Scientist: What surface of the target, a bacterial YopX domain-containing protein, does this nanobody cover?

Colleague: A patch of strands, loops and helix, mixing aromatic and charged side chains. The structures and outcomes we discuss are all computed, and none is measured.

Scientist: The target is: MGKKWPTNENIHIGGIFKETFRDECGSSCAFYQVVGKRAKTLVELRPIRGEDFVDETCNLGLGQVLVRPLPGQFFEDAEIITVGVCTPSAIDGRNWLHGRGEDSWRCFSEMRDGEIAHLSGYDGFYAIDKLKKEGKLPS

The starting nanobody is: EVQLVESGGGLVQAGGSLGLSCSASGLISSDNAMGWYRQAPGKQREFVARIYSDGTTFYADTVKGRFTISRDNAKNTVYLQMNSLKPEDTAVYYCSSKFLGGPPYWGQGTLVTVSS

Predicted structure:
């Protein structure tokens, strides 16, 4: 068979994907849930909220915080993002999605059940401040 | 589509003051961070200040005590008050916005020139 473009057939509605950003302010991540599929090659994502928490592995002085996605908890004023499908990872079969047009540099990686992401730097410091205000960390 | 439009740039004498503003439209969520970065000629873009929707702020060490970031959530507008300006503050200033954890969006920039 000849070369084929990746299709969305293995992407399921409700699947969770993450996007990771790193800059001089630290690292952060965003979570997205699949809300639709179009044509054979396109996937529709909506951003979802994450839950911040800490454990003994977190260096709070560096703003290190753990975050898990919250399925179904959408940013309700956020627009749907249409993305393309990458060839799955040859190592573990993990699905990847990519932005389109001017956003083609953006990559979205599939999350498995129970997977945890990380923050550091200013978004982490902000999360720590909120956890303290909520009584989940000592002031 | 998120759009950010800066205003308020210009030429100012060292020791002077200048206020920048940035209007945002199409924001992903009101639960966001807005901020300012700057890029001087021949240098990498650097962080200046950030403000979260609940009013929490962070500043680069080089501007602490001189610059103040603020926001008007009802107008989707972020402000940067710059006092005691120095020639090394000369740069193109970029507004930024991101929902928590999300990608940054950038404005087109506004030039600030501080003459000695």
């Amino acid at each position: 068979m000849g070369k084929k473009w990746p299709t969305n057939e293995n992407i399921h509605i409700g699947g969770i994907f993450k996007e990771t950003f790193r800059d001089e302010c630290g690292s952060s991540c965003a979570f997205y849930q699949v809300v639709g599929k179009r044509a054979k090659t396109l996937v529709e994502l909506r951003p979802i909220r994450g839950e911040d928490f800490v454990d003994e592995t977190c260096n709070l002085g560096l703003g290190q915080v753990l975050v898990r996605p919250l399925p179904g908890q959408f940013f309700e004023d956020a627009e749907i993002i249409t993305v393309g499908v990458c060839t799955p990872s040859a190592i573990d079969g993990r699905n990847w999605l990519h932005g389109r047009g001017e956003d083609s540099w953006r990559c979205f990686s599939e999350m498995r059940d129970g997977e945890i992401a990380h923050l550091s730097g200013y978004d982490g410091f902000y999360a720590i401040d909120k956890l303290k205000k909520e009584g989940k960390l000592p002031s | 589509e998120v759009q950010l439009v800066e205003s308020g740039g210009g030429l100012v004498q060292a020791g002077g003051s200048l206020g920048l503003s940035c209007s945002a439209s199409g924001l992903i969520s009101s639960d966001n961070a807005m901020g300012w970065y700057r890029q001087a000629p021949g240098k990498q873009r650097e962080f200046v200040a950030r403000i979260y929707s609940d009013g929490t702020t962070f500043y680069a060490d080089t501007v602490k005590g001189r610059f103040t970031i603020s926001r008007d959530n009802a107008k989707n507008t972020v402000y940067l008050q710059m006092n005691s300006l120095k020639p090394e503050d000369t740069a193109v200033y970029y507004c930024s916005s991101k929902f928590l954890g999300g990608p940054p969006y950038w404005g087109q920039g506004t030039l600030v020139t501080v003459s000695s």

Numbering is sequential along each chain, with no antibody scheme. Round one is Tyr52Asp/Leu100Ser. The binder's CDR2 Tyr52 hydrogen-bonds to target Asp123 and the backbone of Tyr122 and Asp123. Both it and CDR3 Leu100 rest on target Tyr126.

Colleague: That is expected to reduce affinity sharply. No reliable pose emerges. Both mutations remove bulk from Tyr126, and the new aspartate may repel Asp123.

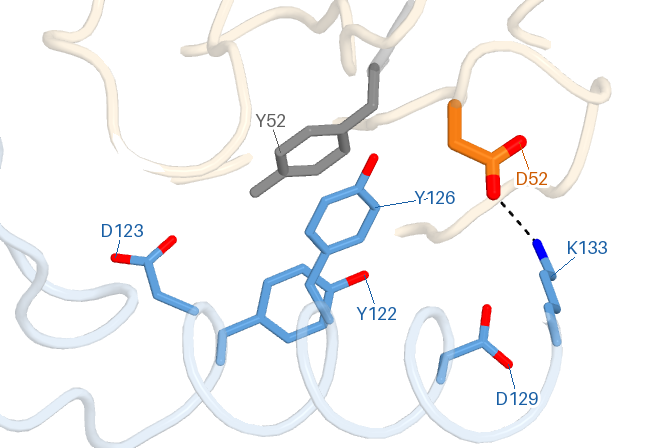
Tyr52Asp near target Tyr122, Asp123 and Tyr126, with the old side chain gray, the new orange and target residues blue. Here and below, any dashes link polar atoms that lie close in one sampled model; the description keeps to bonds found in a majority of the models.

Scientist: What about Ile28Thr/Tyr105Phe? CDR1 Ile28 lies against target Ala78, and CDR3 Tyr105 grazes target Arg106.

Colleague: It is inferior by the score to the starting design, still our incumbent. Thr28 meets target Asp77 instead, and Phe105 has no lasting contact. Losing a small nonpolar contact may matter.

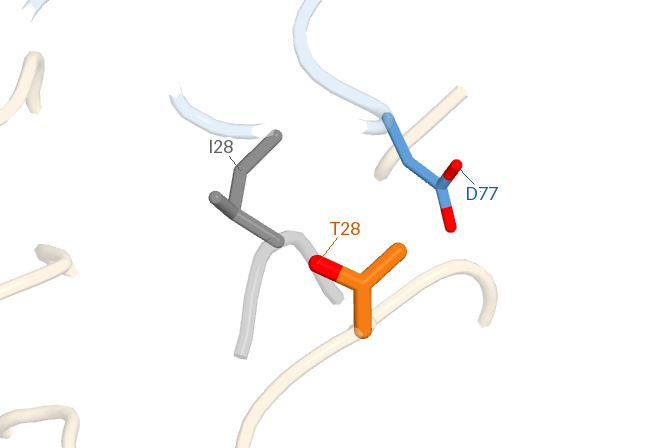
Ile28Thr beside target Asp77, with the old binder laid onto the new pose.

Scientist: Next is Lys98His/Pro103Trp in CDR3. Lys98 forms a salt bridge with target Asp123, and Pro103 touches target Phe21.

Colleague: Expect it to hurt badly. The binder cannot be placed with confidence. Mostly neutral histidine would weaken the bridge, and tryptophan could distort the loop.

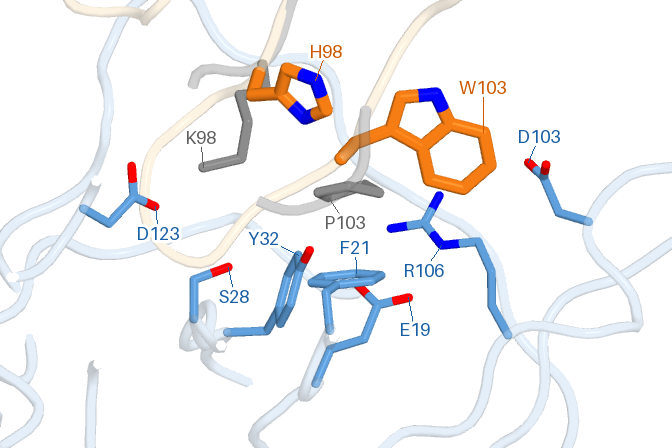
Lys98His/Pro103Trp laid onto the earlier pose, near target Phe21, Tyr32 and Asp123.

Scientist: And Tyr52Leu/Thr56Ser? Both old CDR2 residues contact target Tyr126, with Tyr52 also making its hydrogen bonds.

Colleague: It is far inferior by the score, and the pose is uncertain. Leucine's side chain cannot hydrogen-bond and serine lacks threonine's methyl, so the hold on the helix probably loosens.

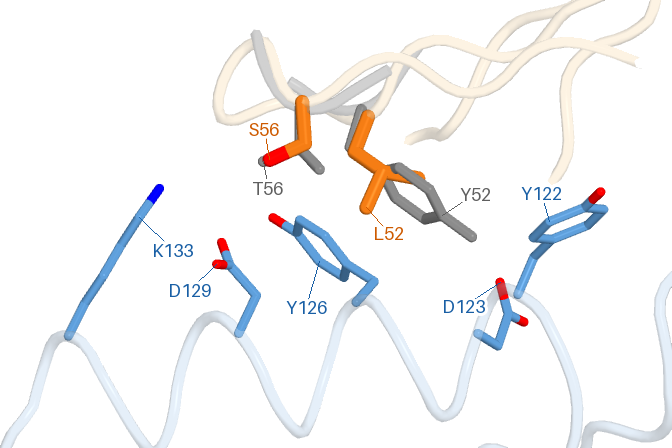
Tyr52Leu/Thr56Ser laid onto the earlier pose, near target Tyr122, Asp123 and Tyr126.

Scientist: Suppose we take Tyr52Leu/Tyr59Arg, replacing that same Tyr52 and CDR2 Tyr59, which only brushes target Tyr122.

Colleague: That is expected to reduce affinity. The binder shifts, with Leu52 against Tyr122 and Arg59 skimming target Glu24. The missing tyrosine hydrogen bonds are a likely cause.

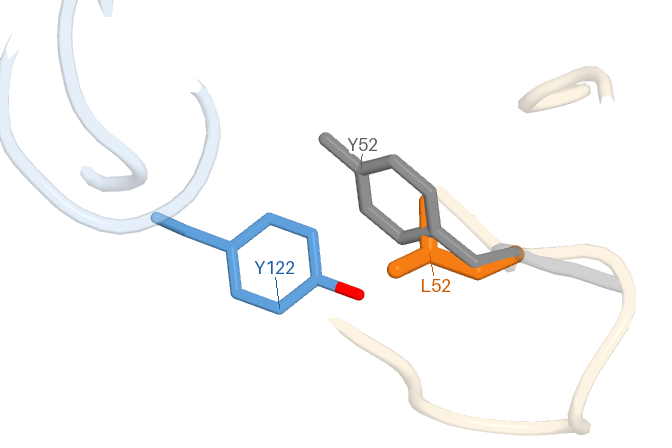
Tyr52Leu beside target Tyr122, with the old binder laid onto the new pose.

Scientist: How about Tyr59Asn/Gly101Asn? Besides Tyr59's faint contact, CDR3 Gly101 shares a backbone hydrogen bond with target Ala30.

Colleague: This is expected to enhance affinity and becomes the incumbent. Asn101 trades that bond for one to target Asp52 and packs against target Val67, while Asn59 stays marginal. The amide's reach plausibly explains the gain, though neither mutation appears alone.

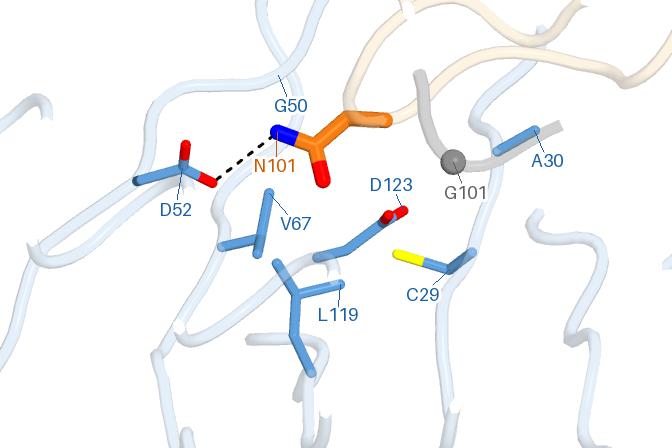
Gly101Asn among target Ala30, Asp52 and Val67.

Scientist: Then Ser53Leu/Gly102Ser? CDR2 Ser53 now hydrogen-bonds to target Tyr126, and CDR3 Gly102 lightly touches target Phe21, Cys29, Ala30 and Phe75.

Colleague: The pair is expected to hurt a great deal. Leu53 loses steady contact, Ser102 meets Phe75, and binder Tyr52 loses its bond to the Asp123 backbone. A side chain at 102 may crowd the loop.

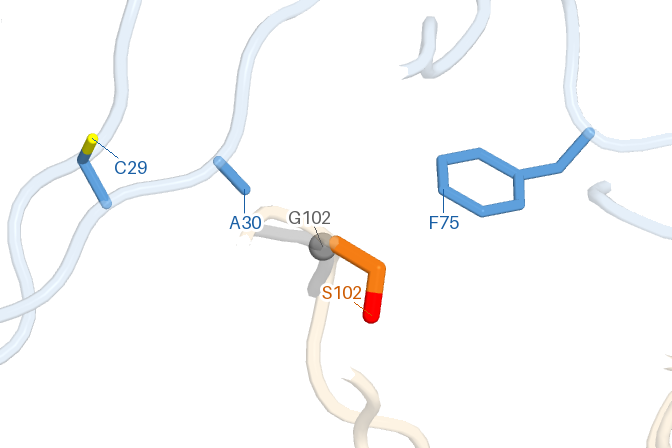
Gly102Ser near target Cys29, Ala30 and Phe75.

Scientist: What of Phe99Val/Gly102Thr? CDR3 Phe99 leans on target Phe75, which Gly102 just grazes.

Colleague: By the score, it is inferior. Thr102 reaches Phe75, but Val99 holds no steady contact. Threonine is probably a poor substitute for the lost aromatic packing.

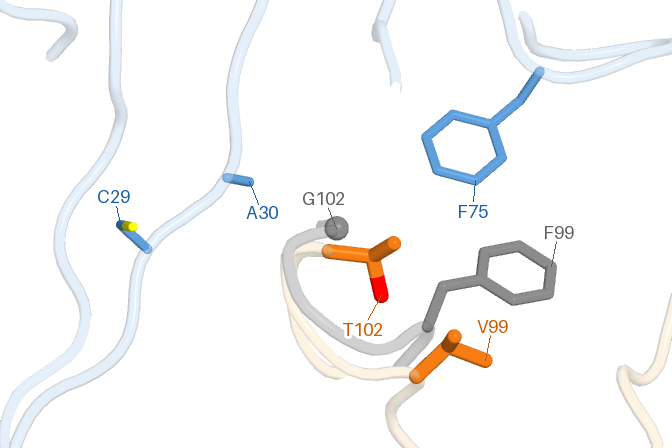
Phe99Val/Gly102Thr near target Cys29, Ala30 and Phe75.

Scientist: Consider Phe58Trp/Pro104Phe. CDR2 Phe58 sits against target Tyr122, and CDR3 Pro104 against target Phe21.

Colleague: It is superior by the score, so both carry forward. Each keeps its partner, perhaps covering more of it. Binder Lys98 and Gly102 gain hydrogen bonds to the target's Cys29 backbone, although Lys98's salt bridge drops out. The credit cannot be divided.

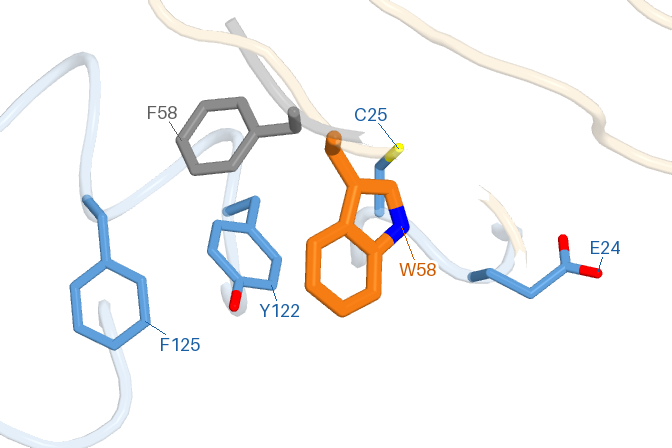
Phe58Trp near target Cys25, Tyr122 and Phe125.

Scientist: And Trp58Tyr alone, replacing the tryptophan on target Tyr122?

Colleague: That is expected to help, giving a new incumbent. Tyr58 keeps the same partner, and far away binder Ser29 gains a hydrogen bond to target Glu76. The smaller ring may fit better, but the contacts offer no clear explanation.

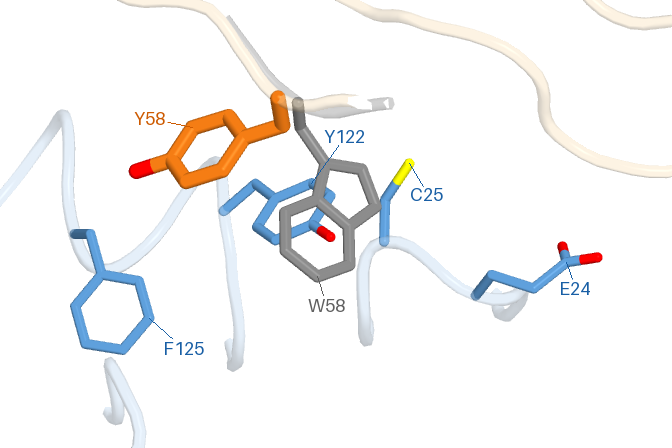
Trp58Tyr near target Cys25, Tyr122 and Phe125.

Scientist: Now Arg50His/Phe99His. CDR2 Arg50 touches target Cys25 and forms a salt bridge with target Asp123, while Phe99 rests on target Phe75.

Colleague: Affinity is expected to fall steeply. His99 retains Phe75 and adds a hydrogen bond to target Asp77, but His50 hardly reaches Cys25 and makes no bridge. Losing arginine's length and charge probably outweighs the new bond.

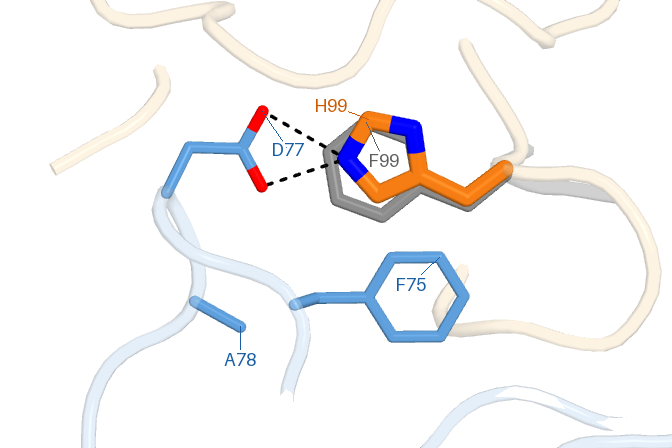
Phe99His near target Phe75, Asp77 and Ala78.

Scientist: What about Tyr58Phe/Gly102Ser? Tyr58 contacts target Tyr122, and Gly102 has its backbone bond to target Cys29.

Colleague: It is far inferior by the score. Phe58 touches target Cys25 and Tyr122, while Ser102 gives up the backbone bond and meets Phe75. CDR1 loses hydrogen bonds to target Arg49, Glu76 and Asp77. I suspect the serine, since earlier incumbents carry Phe58.

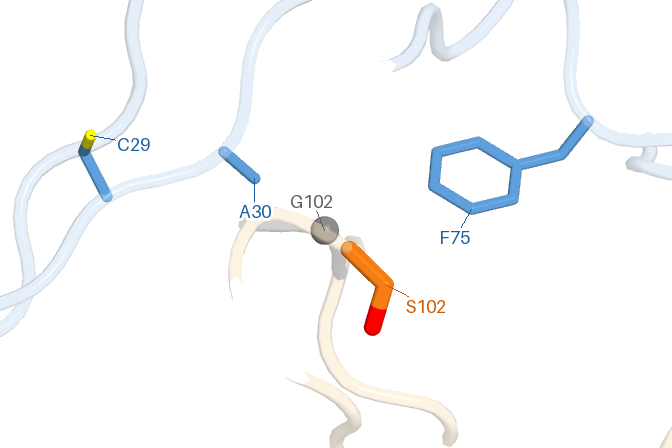
Gly102Ser beside target Cys29, Ala30 and Phe75.

Scientist: And Gly102Ile by itself, at that same contact with target Cys29?

Colleague: It is expected to reduce affinity greatly. Ile102 lies against Phe75, the pose moves, and the Cys29 bond and those CDR1 bonds disappear. This isolates the position: glycine's small size or flexibility probably lets the loop hug the target strand.

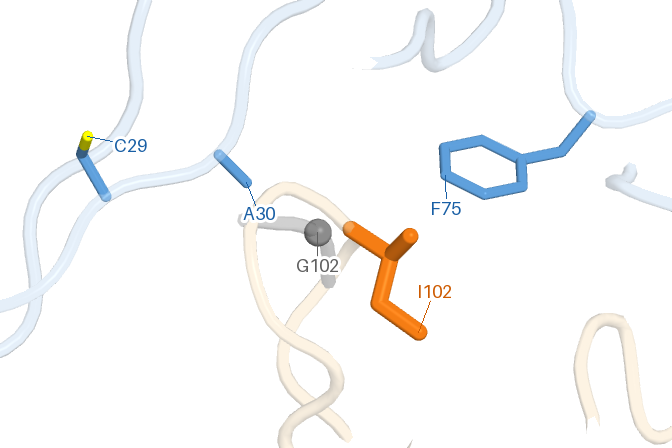
Gly102Ile near target Cys29, Ala30 and Phe75.

Scientist: Take Ile28Leu/Tyr52Phe. Ile28 now hydrogen-bonds through its backbone to target Asp77, and Tyr52 both packs and hydrogen-bonds along the helix.

Colleague: That is expected to hurt. Leu28 lies against target Phe75 and Ala78, and CDR1 again sheds hydrogen bonds. Phe52 still contacts target Tyr122, Asp123 and Tyr126 but makes no hydrogen bonds. The hydroxyl therefore seems valuable, though Leu28 may share the blame.

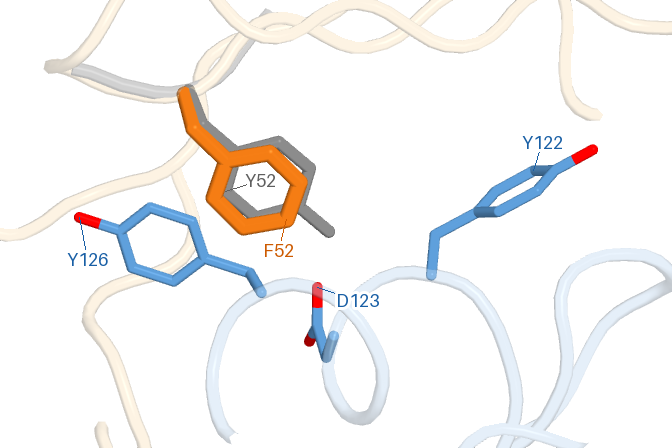
Tyr52Phe near target Tyr122, Asp123 and Tyr126.

Scientist: How does Leu27Lys/Leu100Ile fare? CDR1 Leu27 brushes target Asp77, and Leu100 sits on target Tyr126.

Colleague: It is about level by the score, and the incumbent stays. Both contacts persist, though binder Ser29 loses its bond to target Glu76. Position 27 seems peripheral, and isoleucine offers Tyr126 a similar nonpolar surface.

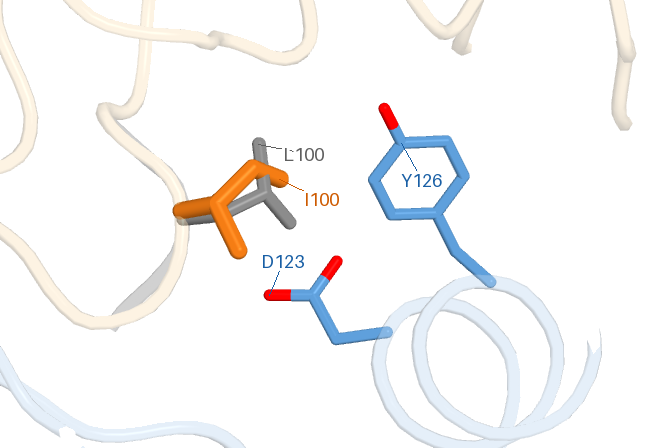
Leu100Ile near target Asp123 and Tyr126.

Scientist: And Tyr52Asn/Leu100Lys, replacing the hydrogen-bonding tyrosine and the leucine on target Tyr126?

Colleague: The score puts it inferior to the incumbent. Lys100 gains a salt bridge with target Asp52 and touches target Tyr126, Ala127 and Lys130. Binder Asn52 keeps only Tyr126, and CDR1 loses hydrogen bonds. The bridge apparently cannot make up for those losses.

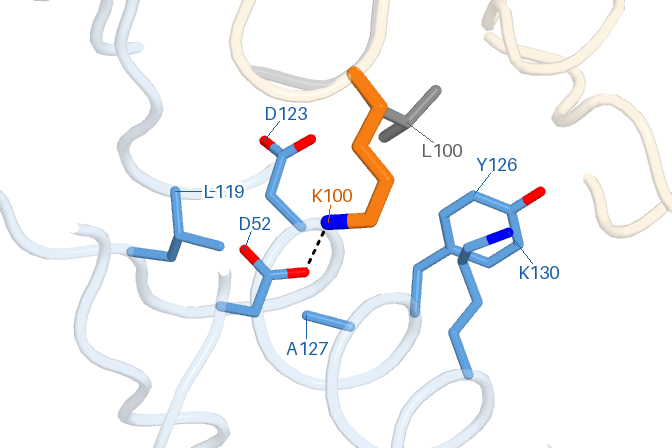
Leu100Lys among target Asp52, Tyr126, Ala127 and Lys130.

Scientist: Which design is best overall?

Colleague: The round ten incumbent, carrying Phe58Tyr/Tyr59Asn/Gly101Asn/Pro104Phe. It is far superior to the start by the score, and its predicted interface is confident.

Its sequence is: EVQLVESGGGLVQAGGSLGLSCSASGLISSDNAMGWYRQAPGKQREFVARIYSDGTTYNADTVKGRFTISRDNAKNTVYLQMNSLKPEDTAVYYCSSKFLNGPFYWGQGTLVTVSS

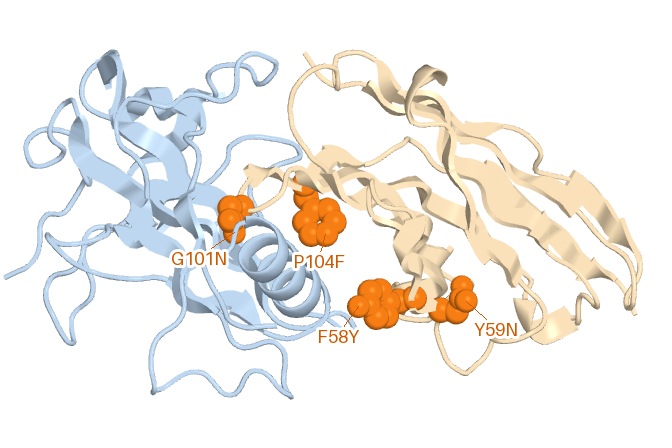
The final complex, with the target pale blue, the binder pale orange and side chains differing from the start as orange spheres.

Scientist: So what does this target want from a binder?

Colleague: At the target's helix, the predictions favor binder Tyr52 for its ring and hydroxyl, Tyr58 against Tyr122, and leucine or isoleucine at 100 against Tyr126. They favor long, positive side chains facing target Asp123: binder Arg50 and Lys98 both form salt bridges with it in the final model.

In CDR3 they favor Phe99 on target Phe75, Asn101 reaching target Asp52, Gly102 bonded to the target's Cys29 backbone, and Phe104 on target Phe21. In CDR1 they favor keeping the hydrogen bonds to target Arg49, Glu76 and Asp77.

They argue against adding a side chain at binder position 102, replacing Tyr52, or swapping the charged anchors for histidine. Only Trp58Tyr and Gly102Ile appear alone, so the other preferences are less certain.